# Mutating a helical minibinder against a nuclear pore complex subunit

The target is a Bacteroidota protein annotated as a nuclear pore complex subunit, possibly just one domain of it.

Target sequence: MEGLELNALKISGNSYRPEVDFNPQTGDLIISGRSILENSPKFYDPIMDWFKAYAHRPAEKTRFHIKLDYFNTSSSKSLLNIIEILDEMHQSGKHIEILWYYSDEDMEELGEDYSHMIDIPFSFLKLN

Starting binder, 79 residues: RKSRREMIRQFRRLLLRRLRAMLKQIRERLRRDGGLSPDTRRFIREQFRAFRDFYPYLLRRLRRRIRRLDRRRRRRRRR

Folding the sequences together gives this model.
Amino acid sequence: MEGLELNALKISGNSYRPEVDFNPQTGDLIISGRSILENSPKFYDPIMDWFKAYAHRPAEKTRFHIKLDYFNTSSSKSLLNIIEILDEMHQSGKHIEILWYYSDEDMEELGEDYSHMIDIPFSFLKLN
Amino acid sequence: RKSRREMIRQFRRLLLRRLRAMLKQIRERLRRDGGLSPDTRRFIREQFRAFRDFYPYLLRRLRRRIRRLDRRRRRRRRR
């Protein structure tokens, strides 16, 4: 099982798709910006494939930073798919935490709703 | 810690929040486009389709959490 190497995943963001910066060596996985995609599977399916590979050999500590200003319903489904992979890793004993960043009450309440649906510990961080 | 009733309550809150967000997007798109062009109608149809697909997915996750809770309670009753 030695010798498999997972490359970092970096995707530039714009006004409708988020920025992605996943470092598999440090376990700092960051998604930020806005996710208002009409074709969410095209954007998120490669990210899902990356997460499936990462789950085989995760970093010692995984910190998933969710720094989204907004995301639509199709992105919500894709985000829950990602969180499900992380939840399975957490259930198997891996160190997983989610850092949920917010600047308004709507995003804070959304993060709280998500935190109540899974067992992964959430940290809530207010943006200035 | 969380009861079955609390899990169902949080499921409903998330579902309603997504529904409200979808309706807001539709209102904003109608305002931007100034009416119901074929492209605007397609956008609206896709929003409802996305929500229709999201609901059973979210329900499946709720059922999975309830099953985990039930398994934990069964283990505690074995003594």

The starting design lays two helices against a largely helical face of the target. From the binder's first helix, Leu14 rests against target Asp113, Tyr114 and Met117, while Arg13 and Arg17 pair with nearby acids. From the second, Phe54 and Tyr57 cover the area around target Lys77 and Leu80, and a run of arginines reaches target Glu84, Asp87 and Asp119.

All structures and binding outcomes here come from computation, not experiment. Each trial mutates the current lead, the best design so far, and is judged against it.

## Trial 1: Q10G and A50Y

Binder Gln10, in the first helix, leans on target His116, and Ala50, in the second, touches target Thr73. Together the mutations are predicted to be tolerated, with no clear gain, so the starting design stays. Gly10 only grazes the target, while Tyr50 meets target Ser74 and hydrogen-bonds to the Glu38 backbone. A loss and a gain may cancel, or neither may matter.

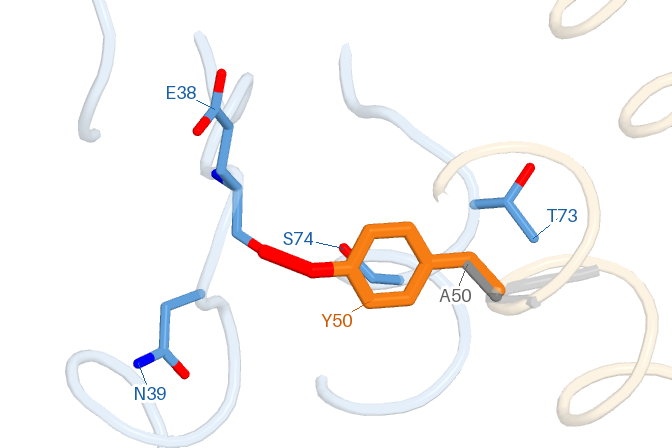
A50Y near target Glu38, Asn39, Thr73 and Ser74, with the old side chain gray, the new one orange and target residues blue. Dashes in these pictures mark polar contacts in a single prediction; the description keeps to bonds found in a majority of the models.

## Trial 2: Q10D

Binder Gln10, beside target His116, now changes on its own. The mutation is predicted to be advantageous and enters the current lead. Asp10 keeps the histidine contact, while binder Gln25 loses its hydrogen bond to target Tyr70. These contacts do not explain the gain, though an acid might help offset the binder's dense positive charge.

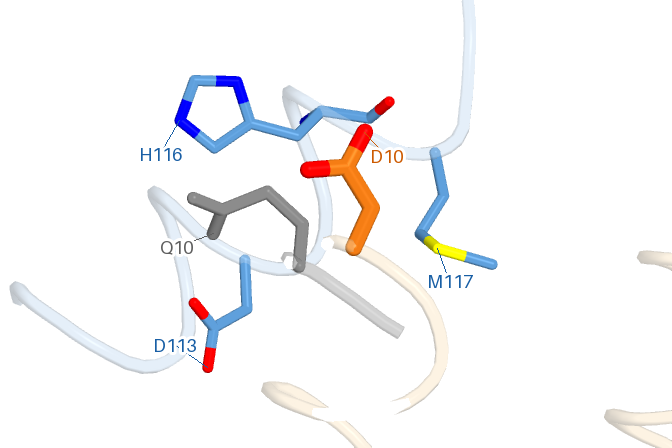
Q10D with target Asp113, His116 and Met117.

## Trial 3: R61H

Arg61, in the binder's second helix, forms a salt bridge with target Glu84. With histidine there, the design is predicted to bind more tightly and becomes the current lead. His61 lies against target Met117 and hydrogen-bonds to its backbone. Salt bridges from binder Arg13 to target Asp113 and from binder Lys24 to target Asp106 also disappear. A compact polar ring may simply fit here better than a long, flexible charge.

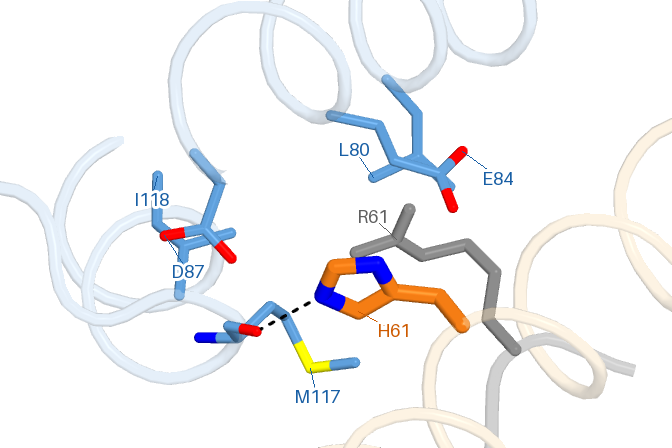
R61H among target Leu80, Glu84, Asp87, Met117 and Ile118.

## Trial 4: Q25L

Gln25, in the binder's first helix, rests against Tyr70 in a target loop. The predicted effect of leucine is negative, and glutamine stays. Leu25 hardly reaches the tyrosine. Binder Lys24 regains its bridge to target Asp106, and binder Glu46 no longer sits close to the like charge of target Glu38, but neither rescues the design. The site may prefer a polar side chain.

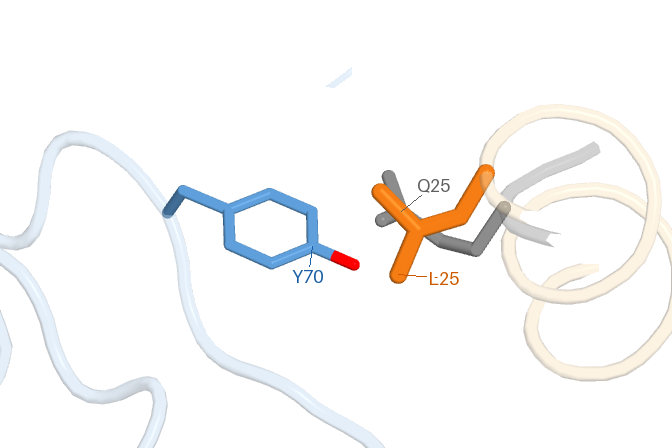
Q25L beside target Tyr70.

## Trial 5: D10E and R64G

Binder Asp10 touches target His116, and Arg64, in the second helix, pairs with target Glu84. The combination is predicted to be severely damaging and is dropped. Glu10 still meets the histidine, but Gly64 makes no lasting contact, and binder Arg65 loses its bridge to target Asp119. Glycine tends to destabilize helices and could be loosening this stretch, although the trial cannot separate the two mutations.

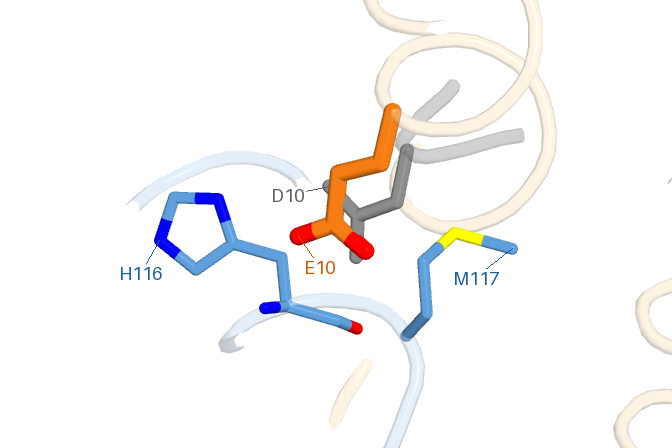
D10E with target His116 and Met117.

## Trial 6: Q47E

Gln47, in the binder's second helix, has no consistent contact with the target. Glutamate is predicted to strengthen binding and is carried forward. Glu47 hydrogen-bonds to both the side chain and backbone of target Thr73. Binder Arg18 now touches that threonine while Phe54 leaves it, and binder Lys24 bridges to target Asp106. A carboxylate is a good acceptor for hydroxyl and backbone NH groups, which probably explains the gain.

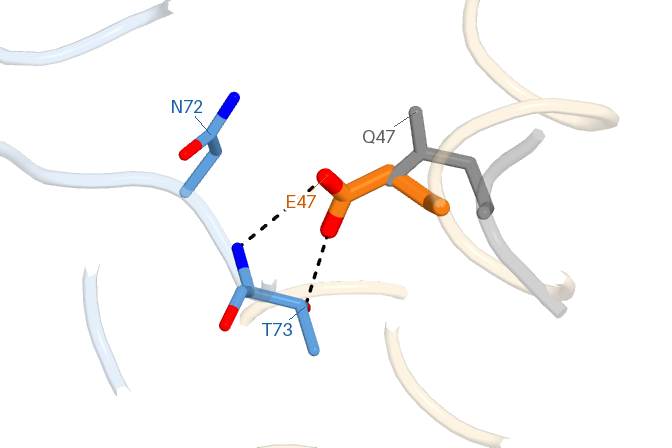
Q47E with target Asn72 and Thr73.

## Trial 7: Q25M and D53Y

Binder Gln25 sits against target Tyr70, while Asp53, in the second helix, just brushes target Lys77. The double mutant is a poorer predicted binder and is set aside. Yet Met25 spreads over target Ile36, Tyr70 and Asn72, and Tyr53 settles against Lys77. Binder Phe54 regains target Thr73, while binder Arg65 loses its bridge to target Asp119. Broader contact need not be better, and neither mutation can be blamed alone.

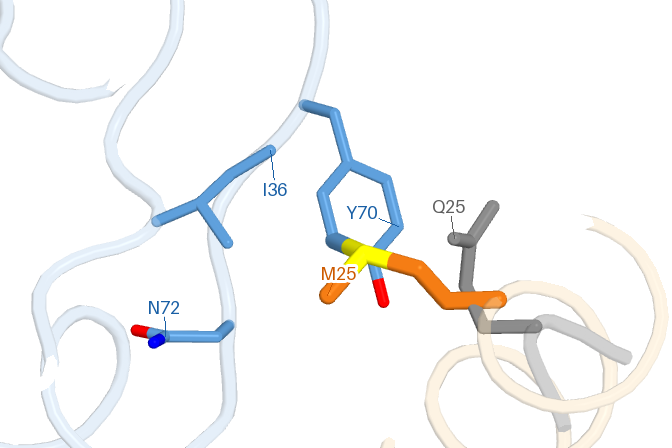
Q25M with target Ile36, Tyr70 and Asn72.

## Trial 8: F54L

Phe54, in the binder's second helix, covers target Ser76 and Lys77. Leucine is predicted to weaken binding sharply, so phenylalanine remains. Leu54 touches target Thr73 and Lys77 but gives up Ser76. The change spreads: binder Leu14 loses target Tyr114, and binder Leu58 loses target Met117. The aromatic ring seems to help seat both helices in a way the smaller side chain cannot.

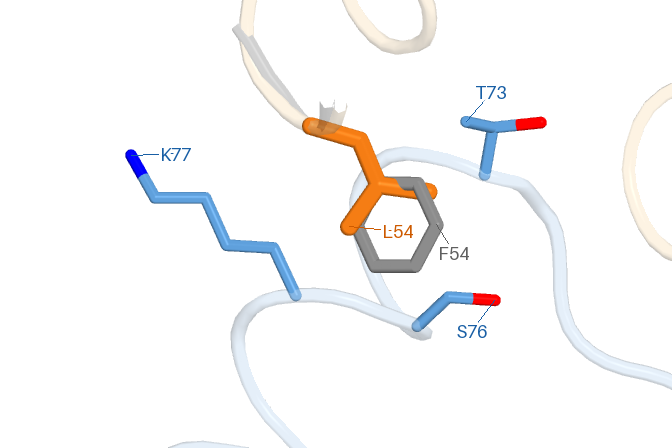
F54L with target Thr73, Ser76 and Lys77.

## Trial 9: R42N

Arg42, in the binder's second helix, makes a salt bridge to Glu38 in a target loop. Asparagine is predicted to be tolerated, leaving the current lead unchanged. Asn42 hydrogen-bonds to the same glutamate, suggesting that a neutral polar partner serves about as well as a charged one.

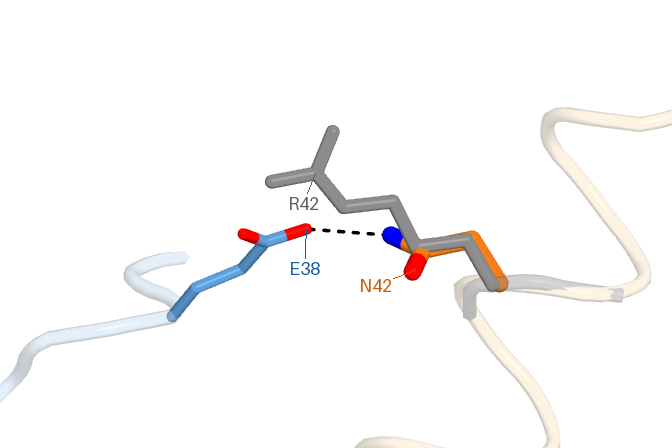
R42N beside target Glu38.

## Trial 10: H61Y

In the current lead, binder His61 touches and hydrogen-bonds to both target Glu84 and Met117, the latter through its backbone. The tyrosine variant is predicted to bind more weakly and is not kept. Tyr61 contacts target Glu84, Met117 and Ile118 and hydrogen-bonds to Asp87, while binder Phe11 gains Met117. The histidine's hydrogen bonds are gone, however, and the longer ring's new contacts apparently fail to replace them.

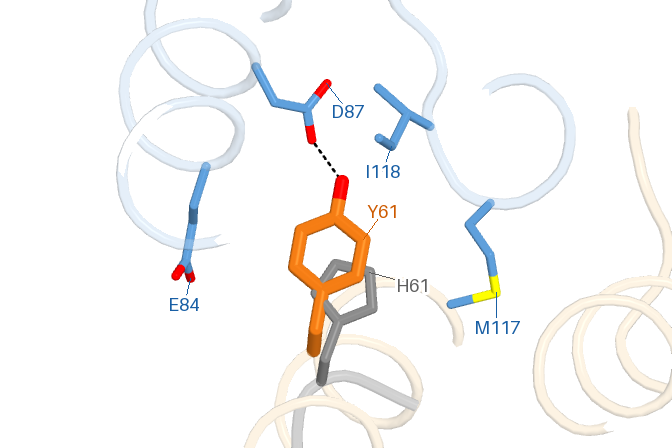
H61Y with target Glu84, Asp87, Met117 and Ile118.

## Trial 11: R64K

Binder Arg64 is salt-bridged to target Glu84. The predicted effect of lysine is neutral, and arginine stays. Lys64 scarcely contacts the glutamate, while binder Glu47 gains further contact with target Thr73. The bridge therefore looks dispensable, and its loss alone is unlikely to explain trial 5.

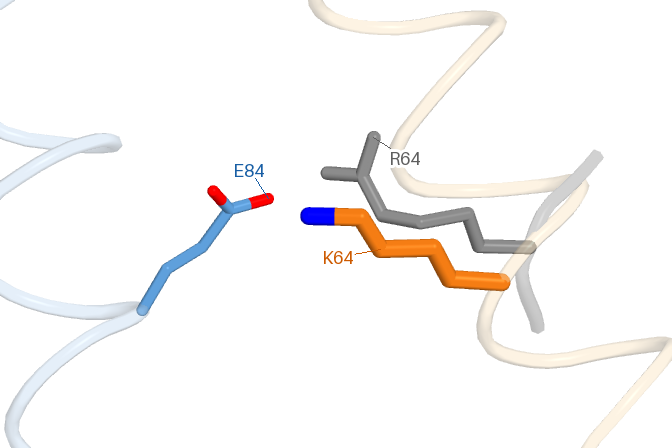
R64K beside target Glu84.

## Trial 12: R17L

Arg17, in the binder's first helix, lies along target Leu110 and forms salt bridges with Glu109 and Asp113. Leucine is predicted to be highly damaging and is rejected. Leu17 still touches both acids but can neither pair with them nor hydrogen-bond to them, a likely source of the penalty. Binder Leu14 also loses target Tyr114, and binder Tyr57 loses target Glu84. New bridges from binder Arg1 and Arg13, to target Asp119 and Asp113 respectively, do not compensate.

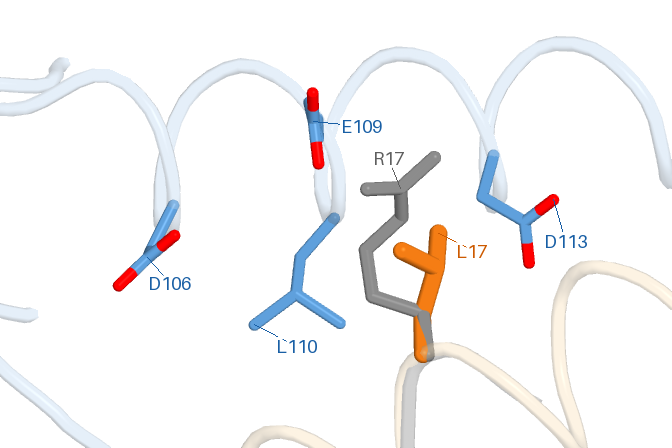
R17L with target Asp106, Glu109, Leu110 and Asp113.

## Trial 13: L14I

Binder Leu14 nestles against target Asp113, Tyr114 and Met117. Its isomer isoleucine is predicted to weaken binding, so leucine is retained. Ile14 touches the same residues, leaving the result unexplained by contacts. Branching closer to the backbone may make it a less comfortable fit in the helix or against the target.

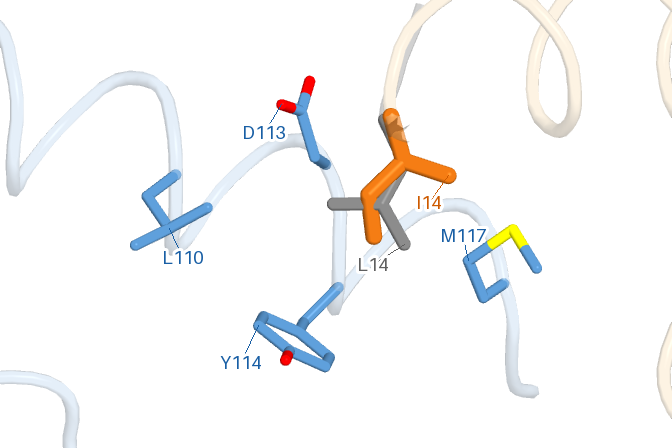
L14I with target Leu110, Asp113, Tyr114 and Met117.

## Trial 14: L14R

The same binder leucine, against target Asp113, Tyr114 and Met117, becomes arginine. This is a much poorer predicted binder and is discarded. Arg14 bridges to target Asp113 and touches Glu109, abandoning Tyr114 and Met117. The binder shifts: its Lys2 and Asp10 lose target His116, while its Arg13 and Arg17 pair with target Glu109 and Asp106 respectively. Leucine probably acts as a hydrophobic anchor that extra salt bridges cannot replace.

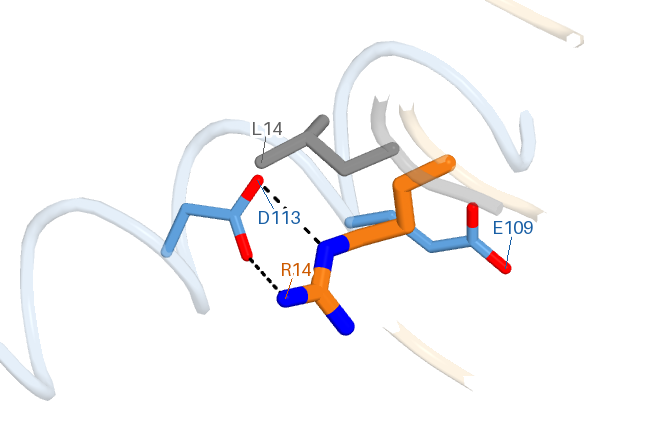
L14R with target Glu109 and Asp113, with the old binder laid onto the new pose.

## Trial 15: Q25D

Binder Gln25, against target Tyr70, changes to aspartate. The mutation is predicted to be tolerated but is not adopted. Asp25 keeps the contact and adds a hydrogen bond to the tyrosine, while binder Arg18 loses a hydrogen bond to target Thr73 and binder Glu47 loses its bond to that residue's backbone. The trade may be even, and it fits a preference for polar residues at position 25.

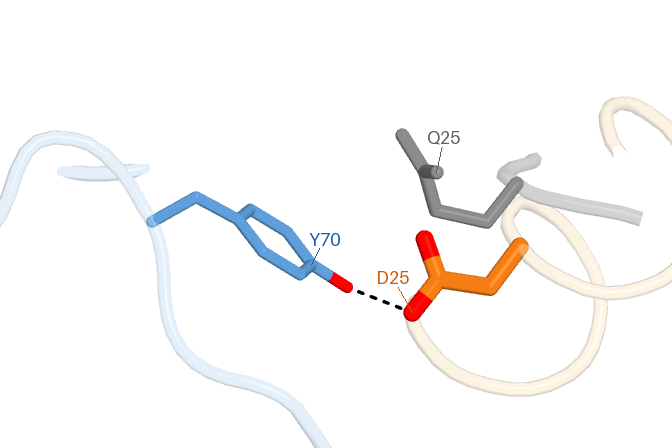
Q25D beside target Tyr70.

## Trial 16: R17H and Y57H

Binder Arg17 touches target Leu110 and bridges to Glu109 and Asp113. Tyr57, in the second helix, spans target Lys77, Leu80, Asn81 and Glu84, hydrogen-bonding to the last two. The predicted effect is positive, and both histidines join the current lead.

His17 touches both acids and hydrogen-bonds to target Asp113, while binder Arg20 picks up the bridge to Glu109. His57 retains the Lys77 contact and the Asn81 hydrogen bond. Binder Arg13 and Leu58 slip away from target Asp113 and Met117 respectively. Unlike leucine, histidine at position 17 still offers the acids a polar partner, which may be enough, but neither mutation can claim the gain alone.

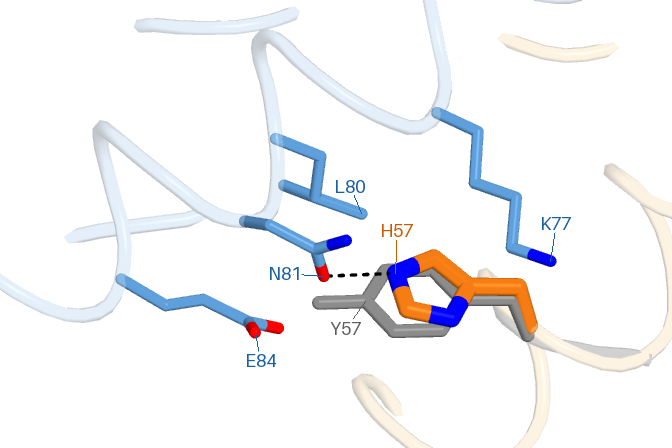
Y57H with target Lys77, Leu80, Asn81 and Glu84.

## Trial 17: R18L

Arg18, in the binder's first helix, touches target Asn72 and hydrogen-bonds to Tyr70, Thr73, Ser76 and the Phe71 backbone. With leucine, the design is predicted to bind more weakly, so arginine stays. Leu18 contacts target Ser76 and Leu110. Binder Phe54 gains target Leu80, and binder Arg65 loses its bond to the target His116 backbone. Nonpolar contact seems a poor substitute for arginine's hydrogen-bond network.

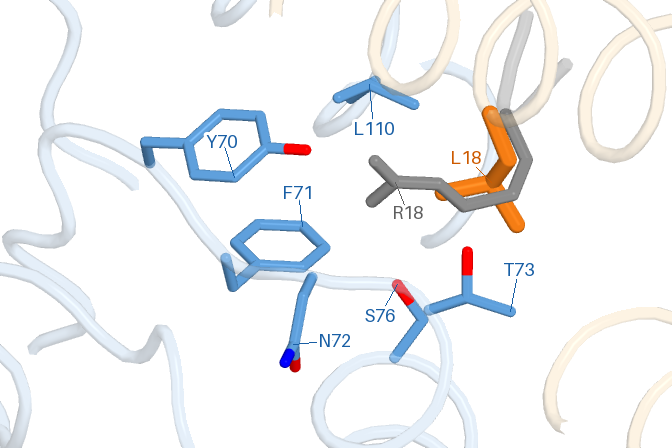
R18L with target Tyr70, Phe71, Asn72, Thr73, Ser76 and Leu110.

## Trial 18: R13Q

Arg13, in the binder's first helix, now only skims target Asp113. Glutamine leaves predicted binding about the same and is not taken up. Gln13 is equally peripheral, suggesting that the charge here contributes little.

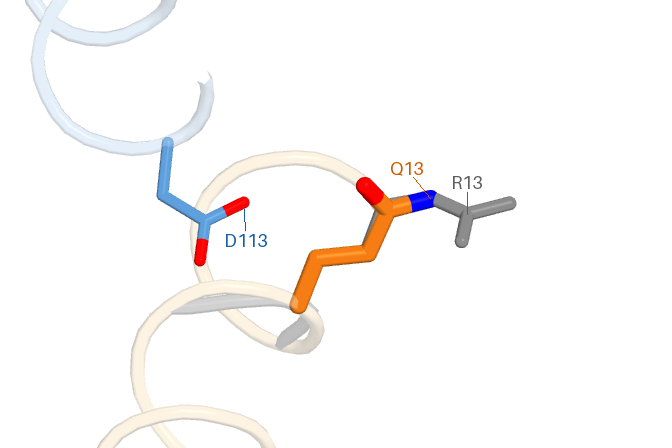
R13Q beside target Asp113.

## Trial 19: S37A

Ser37 sits in a binder loop, without persistent target contact. Alanine is predicted to be tolerated, and the current lead stands. Ala37 also stays clear of the target, so the lack of effect is unsurprising.

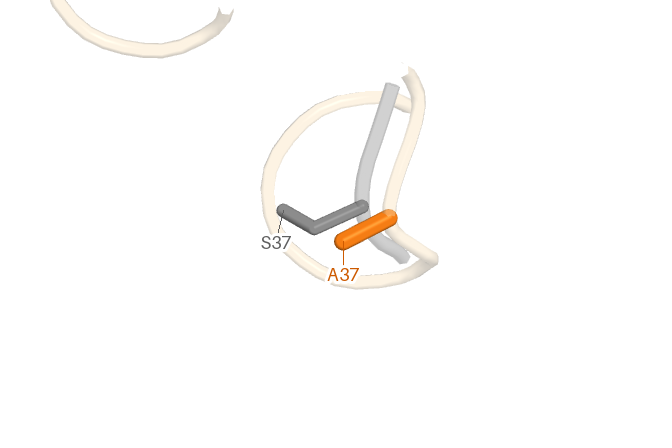
S37A, with no target residue close enough to be drawn.

## The final design

The best design overall comes from trial 16 and carries Q10D, R17H, Q47E, Y57H and R61H. It is predicted to bind much more tightly than the start, with a confidently modelled interface.

Final sequence: RKSRREMIRDFRRLLLHRLRAMLKQIRERLRRDGGLSPDTRRFIREEFRAFRDFYPHLLRHLRRRIRRLDRRRRRRRRR

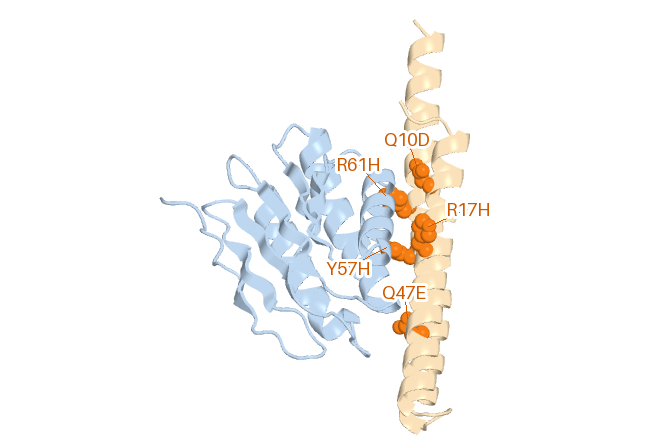
The whole final complex, with the target pale blue, the binder pale orange and side chains that differ from the start as orange spheres.

## What this target wants from a binder

The predictions favor two hydrophobic anchors: binder Leu14 against target Tyr114 and Met117, and binder Phe54 over target Ser76 and Lys77. Shape appears to matter, since even isoleucine at 14 or leucine at 54 weakens predicted binding.

Around these, they favor well-placed polar groups. Binder Arg18 and Glu47 hydrogen-bond to the region around target Thr73, and binder His61 links target Glu84 with the Met117 backbone. Binder position 17 appears to need a hydrogen-bond donor for target Asp113, and histidines at 17 and 57 are favored as a pair. Aspartate is preferred to glutamine at 10, and glutamine or aspartate suits 25. Binder positions 13, 37, 42 and 64 accept the mild substitutions tried.

The predictions argue against leucine at binder positions 17, 18 and 25, arginine at 14, tyrosine at 61, and the combinations D10E with R64G and Q25M with D53Y. Although the target face is rich in acids, they reward snug anchors and specific hydrogen bonds more consistently than salt bridges.